Designing a minibinder against a STAS/SEC14 domain protein

The chemical problem at this site is to cover oily side chains that lie close to charged ones. The target, a STAS/SEC14 domain-containing protein from Flavobacteriaceae, presents phenylalanines and methionines on a helical surface, a leucine and a proline in nearby loops, and lysines and glutamates among them. All structures and outcomes here are computed; none has been measured.

The target sequence is: MNLPTNSPNKNIALPFVTLSFYNNYFIGIFKEGELVTIEKSNLISSYALDFFKDKPFVYISNRVNSYAVNPEIYPDMLGISNLAGFAVVSKNAMALKNAKFEKMFFKKPFETFNTIDEAIVWTDTLIKEHISNKAI

The starting binder, 64 residues long, is: NETAEEILKKMVIELFRVYRESKGNKKVTKKAWKKLVKKYKKEHPDEDIPEDDEDFELMLNMIQ

Predicted structure:
Amino acid sequence: MNLPTNSPNKNIALPFVTLSFYNNYFIGIFKEGELVTIEKSNLISSYALDFFKDKPFVYISNRVNSYAVNPEIYPDMLGISNLAGFAVVSKNAMALKNAKFEKMFFKKPFETFNTIDEAIVWTDTLIKEHISNKAI
Amino acid sequence: NETAEEILKKMVIELFRVYRESKGNKKVTKKAWKKLVKKYKKEHPDEDIPEDDEDFELMLNMIQ
Repeated sequence: MNLPTNSPNKNIALPFVTLSFYNNYFIGIFKEGELVTIEKSNLISSYALDFFKDKPFVYISNRVNSYAVNPEIYPDMLGISNLAGFAVVSKNAMALKNAKFEKMFFKKPFETFNTIDEAIVWTDTLIKEHISNKAI
Repeated sequence: NETAEEILKKMVIELFRVYRESKGNKKVTKKAWKKLVKKYKKEHPDEDIPEDDEDFELMLNMIQ
């Protein structure tokens, strides 16, 4: 498992996912065999909004386990104005190919990476761009 | 006019629903896939609709 070197500011362990919160991103690790439903996605979003408030942030999906995603989760996520992007991290080539289909549902910045460190670098770039462009 | 991407989104969503309603039955899901391909090719003859078994397996990998 590829985790950041610094400690998270907050951890939340739910029955289906662990969430680790940092200054401008959070990492989700879903458990093996889960289905990401609209209800689960909205619950995660509520924790993120409570933590980040008005600050821009990125979600990093760390896909160490196999799980399915209901493709209808993305409209509510897109409505979160300070969600600046969605990163998928996996070492599994098939999981990265599957993420390309998810990208067509999520019309904000969405990228795939092999490592958490690459995703964090991307986060820094994206947050700087988000702040510079200001909300339209 | 719907684009190929918009049609593909609809097909993936419908396959997801069939897969879950059939409790992961791949044969039922593949039958639904073939019906969807026929439907959308008829409605959008000028669009490049994914139709082969490789396309089905890629979509199935996303939803399972």

The binder meets the target through its first and third helices. Each trial edits the parent, meaning the best design so far, and is compared with it. All edits are in the binder.

1. What does N61K/Q64Y do at the end of the binder? Predicted binding is weaker, and the parent stays. In the parent, Asn61 on helix 3 rests against the target's Met94 and Asn98, while the terminal Gln64 only grazes its Ala68. The variant cannot be placed reliably, so the contacts of the larger lysine and tyrosine are unknown.

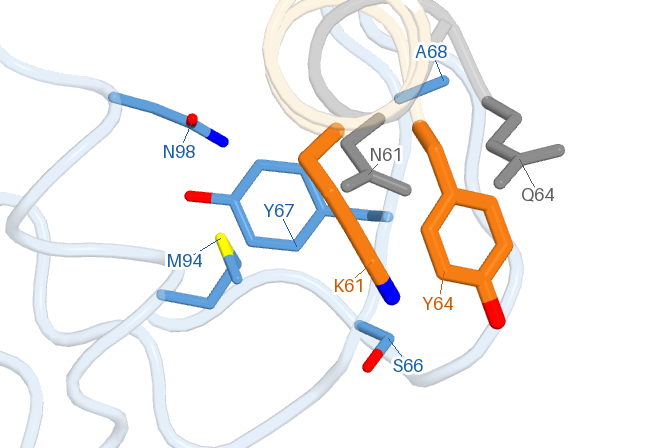
N61K/Q64Y is shown near the target's Ala68, Met94 and Asn98, with old side chains gray, new ones orange and target residues blue. Only one of the repeated predictions is pictured each time, with dashes for its possible hydrogen bonds; the text counts only contacts that most of the models share.

2. How does the binder fare with E5F/N61S? It is expected to be a weaker binder and is set aside. Glu5, early in helix 1, lies against the target's Met104 and forms a salt bridge with its Lys107. Phenylalanine cannot form that bridge, and serine shortens the side chain facing the target's Met94. Either could matter, but no dependable pose emerges.

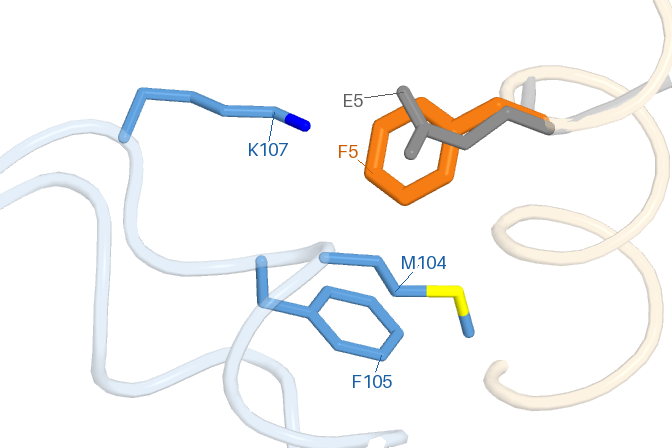
E5F is laid onto the parent's pose beside the target's Met104, Phe105 and Lys107.

3. What follows from F16D/R20L in helix 1? The result is a predicted loss, so the starting design remains the parent. Phe16 covers the target's loop residues Leu35, Asn70 and Pro71, whereas Arg20 merely brushes its Leu35 and Ala68. The variant's placement is uncertain, but a small, charged aspartate is plausibly a poor substitute for a ring on this largely nonpolar patch.

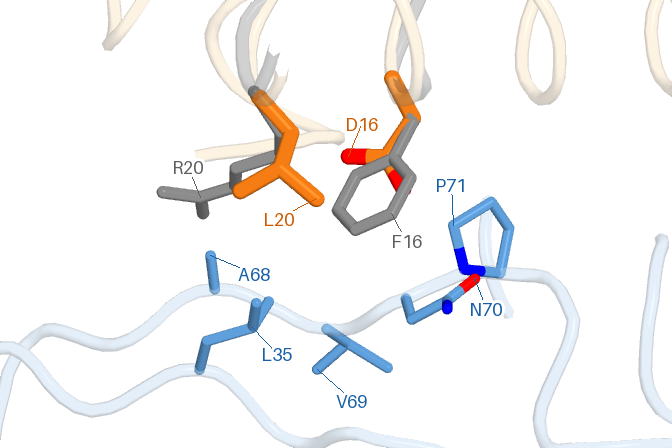
F16D/R20L is laid onto the parent's pose near the target's Leu35, Ala68, Asn70 and Pro71.

4. What happens with V12I/L58D, one edit in each contacting helix? The modelled interface improves greatly, and both edits are carried forward. Ile12 keeps valine's contacts with the target's Pro71 and Phe105 and, one carbon larger, also reaches Phe101. Asp58 stays against the target's Phe101, as leucine did, and adds a salt bridge with Lys97. Fuller nonpolar packing and a new charge pair could both help, though their shares cannot be separated.

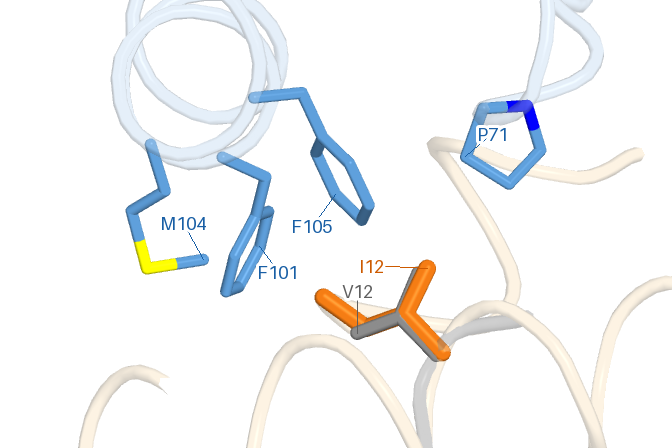
V12I is shown among the target's Pro71, Phe101, Met104 and Phe105.

5. How does the new parent respond to L8E/V18L? Predicted binding is much weaker, and neither edit is kept. Leu8 in helix 1 touches the target's Phe101 and Met104, while Val18 has no lasting contact with the target. No trustworthy pose is found for the variant. The cause could lie at the interface or in the binder's own packing, so this pair does not establish that position 8 must be nonpolar.

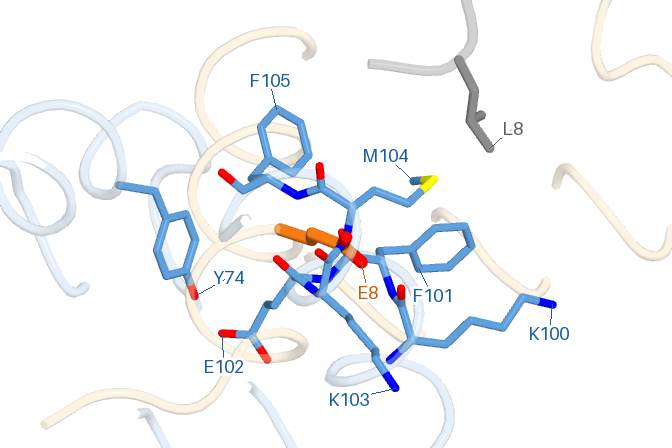
L8E is laid onto the parent's pose near the target's Lys100, Phe101 and Met104.

6. What comes of I13L/D58E, two chemically conservative edits? They bring a large predicted loss and are dropped. Leu13 touches the same target residues as isoleucine: Pro71, Glu72 and Phe105. The longer Glu58 keeps the Phe101 contact and the Lys97 bridge, and also pairs with the target's Lys100, while the binder's Met62 loses touch with the target's Asn98. These contacts do not readily explain the loss, and an extra salt bridge evidently guarantees nothing.

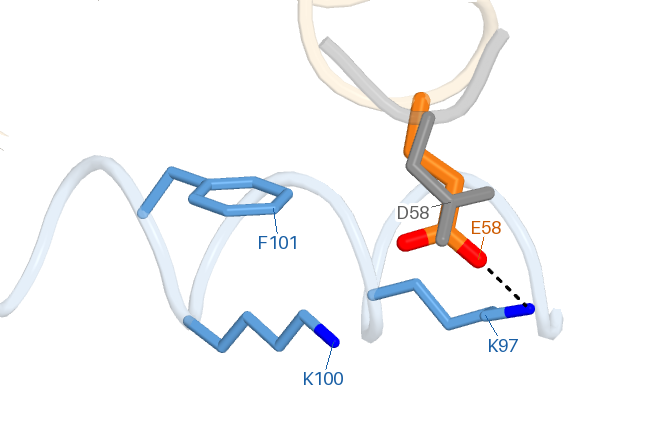
D58E is shown with the target's Lys97, Lys100 and Phe101.

7. What is the effect of F16Y/R20M? The modelled interface deteriorates sharply, leaving the parent in place. Tyr16 meets the target's Leu35, Asn70 and Pro71 just as phenylalanine does, and Met20 takes over arginine's contact with Leu35. The added hydroxyl or the lost positive charge may be costly, but the unchanged contacts offer no explanation.

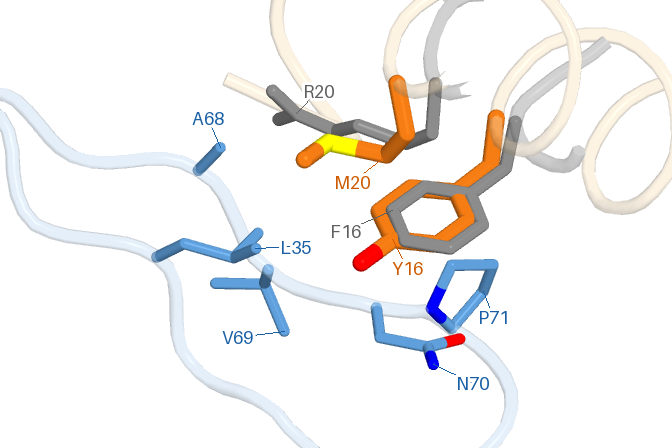
F16Y/R20M is shown beside the target's Leu35, Asn70 and Pro71.

8. Where does E5S/R17Y lead? This variant is expected to be a far weaker binder and goes no further. In the parent, helix 1 is tied to the target by two salt bridges, Glu5 to the target's Lys107 and Arg17 to its Glu72. Neutral serine and tyrosine can form neither. Losing both is a reasonable explanation, although the variant has no reliable pose in which to check it.

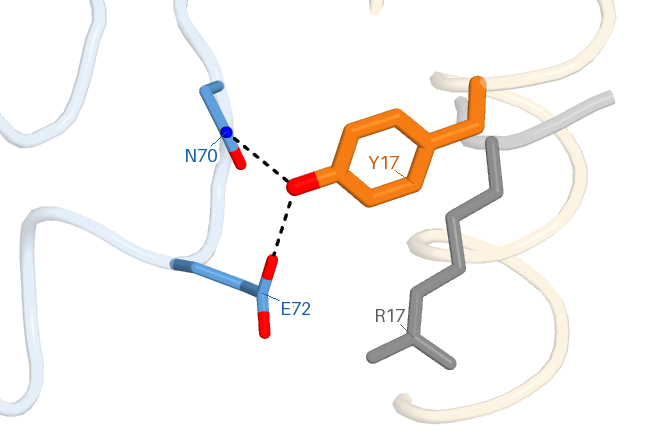
R17Y is shown near the target's Asn70 and Glu72.

9. What do the three edits V37S/E51D/M62F produce? They produce a predicted gain, and all three enter the parent. Position 37 in helix 2 and position 51 in a loop make no persistent target contact before or after. Phe62 in helix 3 meets the target's Asn98, Phe101 and Glu102, as methionine did, and its rigid ring may fit there more snugly. Elsewhere, the binder's Lys9 is no longer close to the like charge of the target's Lys107, and its Met59 loses contact with Phe101. No single edit can claim the gain.

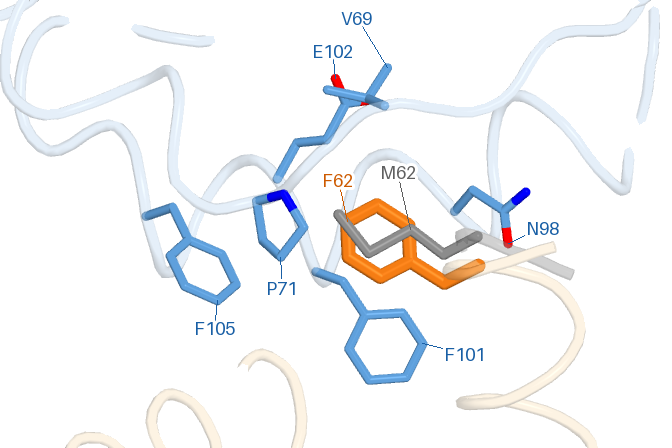
M62F is shown with the target's Asn98, Phe101 and Glu102.

10. How does N61D/F62T play out in helix 3? It is predicted to be severely damaging, and the parent is retained. Aspartate puts a negative charge where Asn61 touches the target's Met94. Threonine is much smaller than the ring that lies against the target's Asn98, Phe101 and Glu102. Lost coverage is a plausible cause, but how this variant would sit is unresolved.

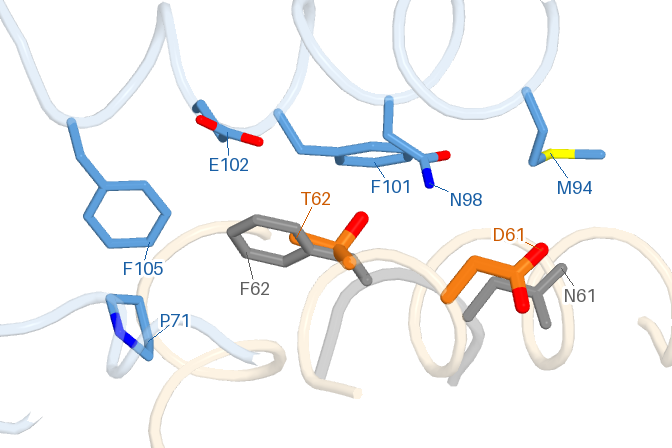
N61D/F62T is shown near the target's Met94, Asn98, Phe101 and Glu102.

11. What does F16L/R17H/R20Y do to helix 1? Predicted binding becomes far weaker, so the edits are discarded. Leu16 keeps the target's Asn70 and Pro71 but loses Leu35, which Tyr20 now touches more fully than arginine did. His17 makes a hydrogen bond to the target's Glu72 in place of a salt bridge. The binder's Phe62 gains contact with Pro71, but its Ile12 loses that contact, and its Lys9 loses a hydrogen bond to the backbone of the target's Met104. Together these changes suggest that helix 1 sits less securely.

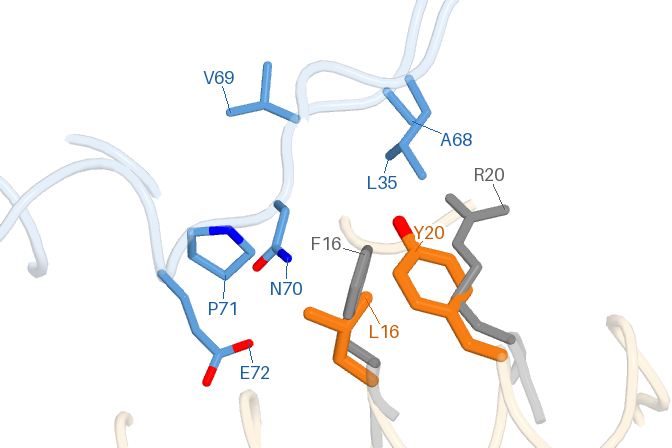
F16L/R20Y is shown near the target's Leu35, Asn70, Pro71 and Glu72.

12. How does L8D/W33Y turn out? The variant is expected to be a stronger binder and becomes the parent. Asp8 touches the target's Met104, which is also leucine's only partner in the preceding design. Position 33 in helix 2 stays out of regular contact with the target, and the binder's Met59 regains the target's Phe101. These small differences do not clearly explain the gain. Position 8 can evidently hold an acid, so charge alone is unlikely to account for trial 5.

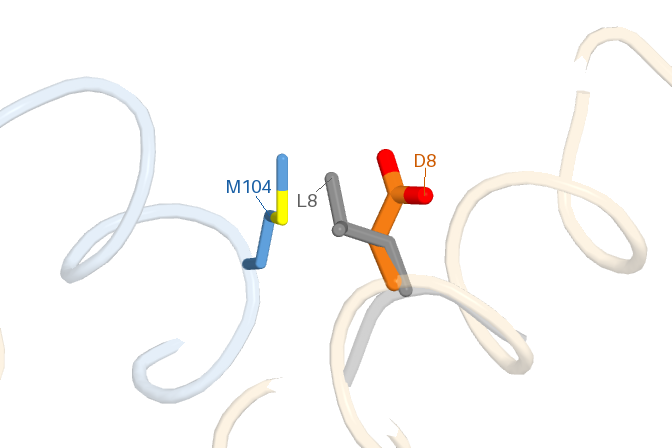
L8D is shown next to the target's Met104.

13. What results from F16Y/F62M? The modelled interface deteriorates, and the parent keeps both phenylalanines. Tyr16 retains the target's Leu35, Asn70 and Pro71 but lacks the Val69 contact that Phe16 makes in this parent. Met62 keeps the target's Glu102, trades Asn98 and Phe101 for Pro71 and Phe105, and forms a backbone-to-backbone hydrogen bond with Val69. The binder's Asn61 gains a hydrogen bond to Asn98, while its Asp58 loses a bridge to Lys100 that the parent has acquired. Helix 3 seems to shift, and the new hydrogen bonds apparently do not compensate.

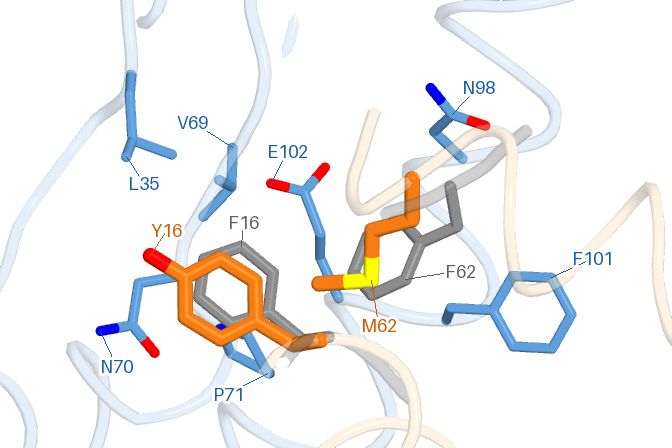
F16Y/F62M is shown with the target's Leu35, Val69, Pro71, Asn98 and Phe101.

14. What is the outcome of E5W/F16V? A large predicted loss follows, and the parent stands. Trp5 still touches the target's Met104 but cannot bridge to Lys107. Val16 reaches only the target's Pro71, giving up Leu35, Val69 and Asn70. The binder's Ile12 and Ile13 both lose Pro71, and its Lys9 loses the hydrogen bond to Met104 and comes near the positive Lys107. Helix 1 appears to loosen at both ends of its contact surface.

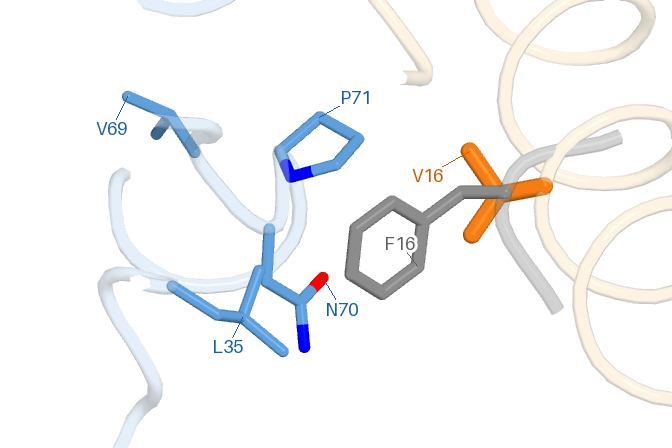
F16V is shown beside the target's Leu35, Val69, Asn70 and Pro71.

15. How does the design take K9E/M59Q? The pair is predicted to be highly damaging and is not adopted. Lys9 lies along the target's Met104 and Phe105 and donates a hydrogen bond to the Met104 backbone, which a charged glutamate side chain cannot do. Glutamine makes position 59 more polar where methionine touches the target's Phe101. Both edits could hurt, though the variant's position on the target is too uncertain to tell.

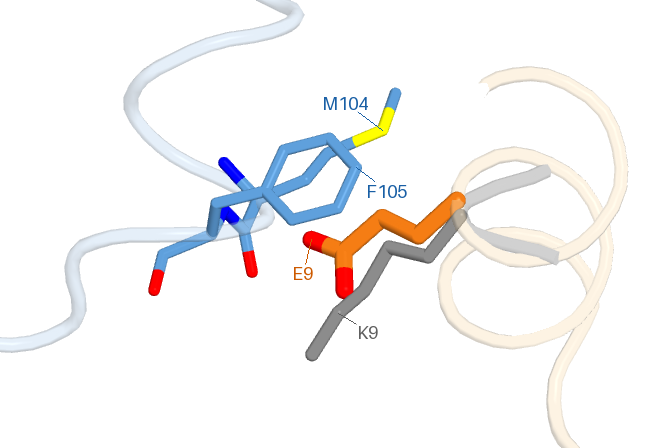
K9E is laid onto the parent's pose next to the target's Met104 and Phe105.

16. What happens under R20K/F62M? Predicted binding is much weaker, and the parent is unchanged. Lys20 preserves arginine's charge and its contact with the target's Leu35. Met62 keeps the target's Phe101 and Glu102, loses Asn98 and adds Pro71 and Phe105. As in trial 13, a return to methionine accompanies a loss, which hints that the ring is preferred. The contacts do not explain why this loss is larger.

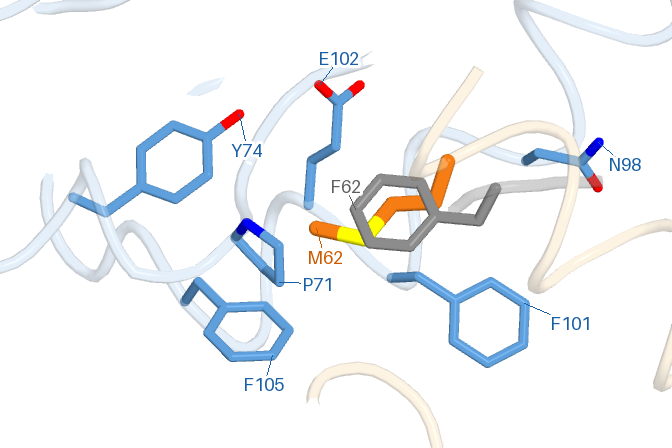
F62M is shown among the target's Pro71, Asn98, Phe101, Glu102 and Phe105.

17. What does N61W/F62W bring to helix 3? It brings a predicted loss, and neither tryptophan is kept. Trp61 extends from the target's Met94 to Asn92, Ala95 and Asn98. Trp62 keeps Phe101 and Glu102, leaves Asn98, and reaches Val69, Pro71, Tyr74 and Phe105, with a backbone hydrogen bond to Val69. The binder's Glu54 gains a bridge to the target's Lys97 and its Ile63 touches Pro71, but its Phe16 loses Val69 and its Asp58 loses Lys100. The bulky rings may enlarge the interface at the expense of the existing fit.

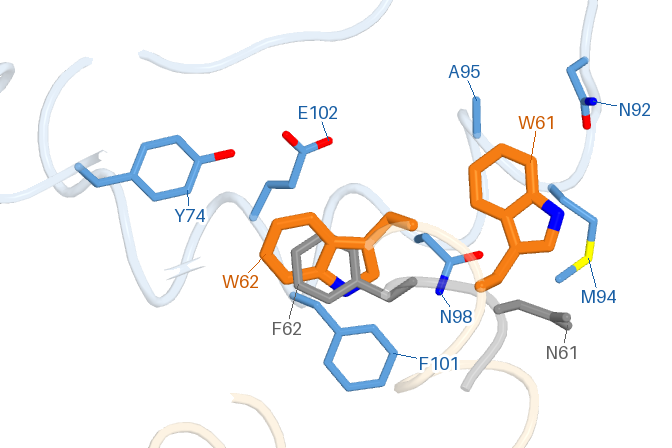
N61W/F62W is shown with the target's Tyr74, Asn92, Met94, Asn98 and Phe101.

The best design overall comes from trial 12 and carries L8D/V12I/W33Y/V37S/E51D/L58D/M62F. It is expected to be a far stronger binder than the starting design, and its interface is predicted with confidence.

Its sequence is: NETAEEIDKKMIIELFRVYRESKGNKKVTKKAYKKLSKKYKKEHPDEDIPDDDEDFEDMLNFIQ

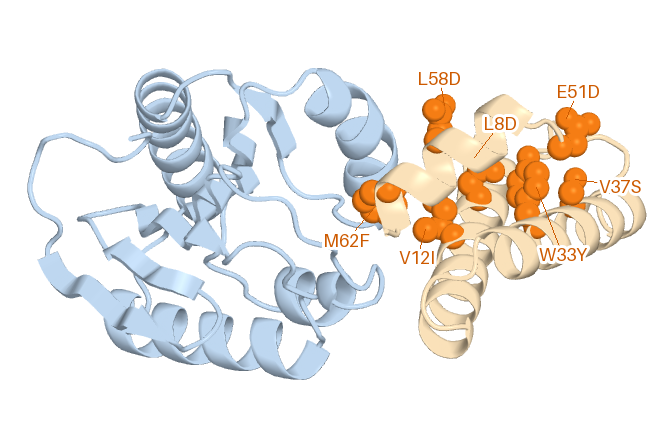
The final complex is shown with the target pale blue, the binder pale orange and the side chains that differ from the start as orange spheres.

What does this target want from a binder? Since every trial combines edits, preferences at single positions are inferences. The predictions favor a nonpolar center: binder Ile12 and Ile13 over the target's Pro71 and Phe105, with Ile12, Met59 and Phe62 against its Phe101. They also favor phenylalanine at binder position 16, spanning the target's Leu35, Val69, Asn70 and Pro71. Every variant replacing that ring, even with tyrosine, is predicted to bind more weakly.

Around this center, the predictions favor matched charges: binder Glu5 with the target's Lys107, Arg17 with its Glu72, and the short Asp58 with its Lys97 and Lys100. Binder Lys9 supplies a hydrogen bond to the target's Met104 backbone, and position 8 accepts aspartate beside the same residue. No variant replacing the binder's Arg20, by the target's Leu35, or Asn61, by its Met94, brings a predicted gain.

The changes to avoid, by these predictions, are shrinking the rings at binder positions 16 and 62, removing the charged or hydrogen-bonding groups at 5, 9 and 17, and adding bulk at 61 and 62 simply to touch more of the target.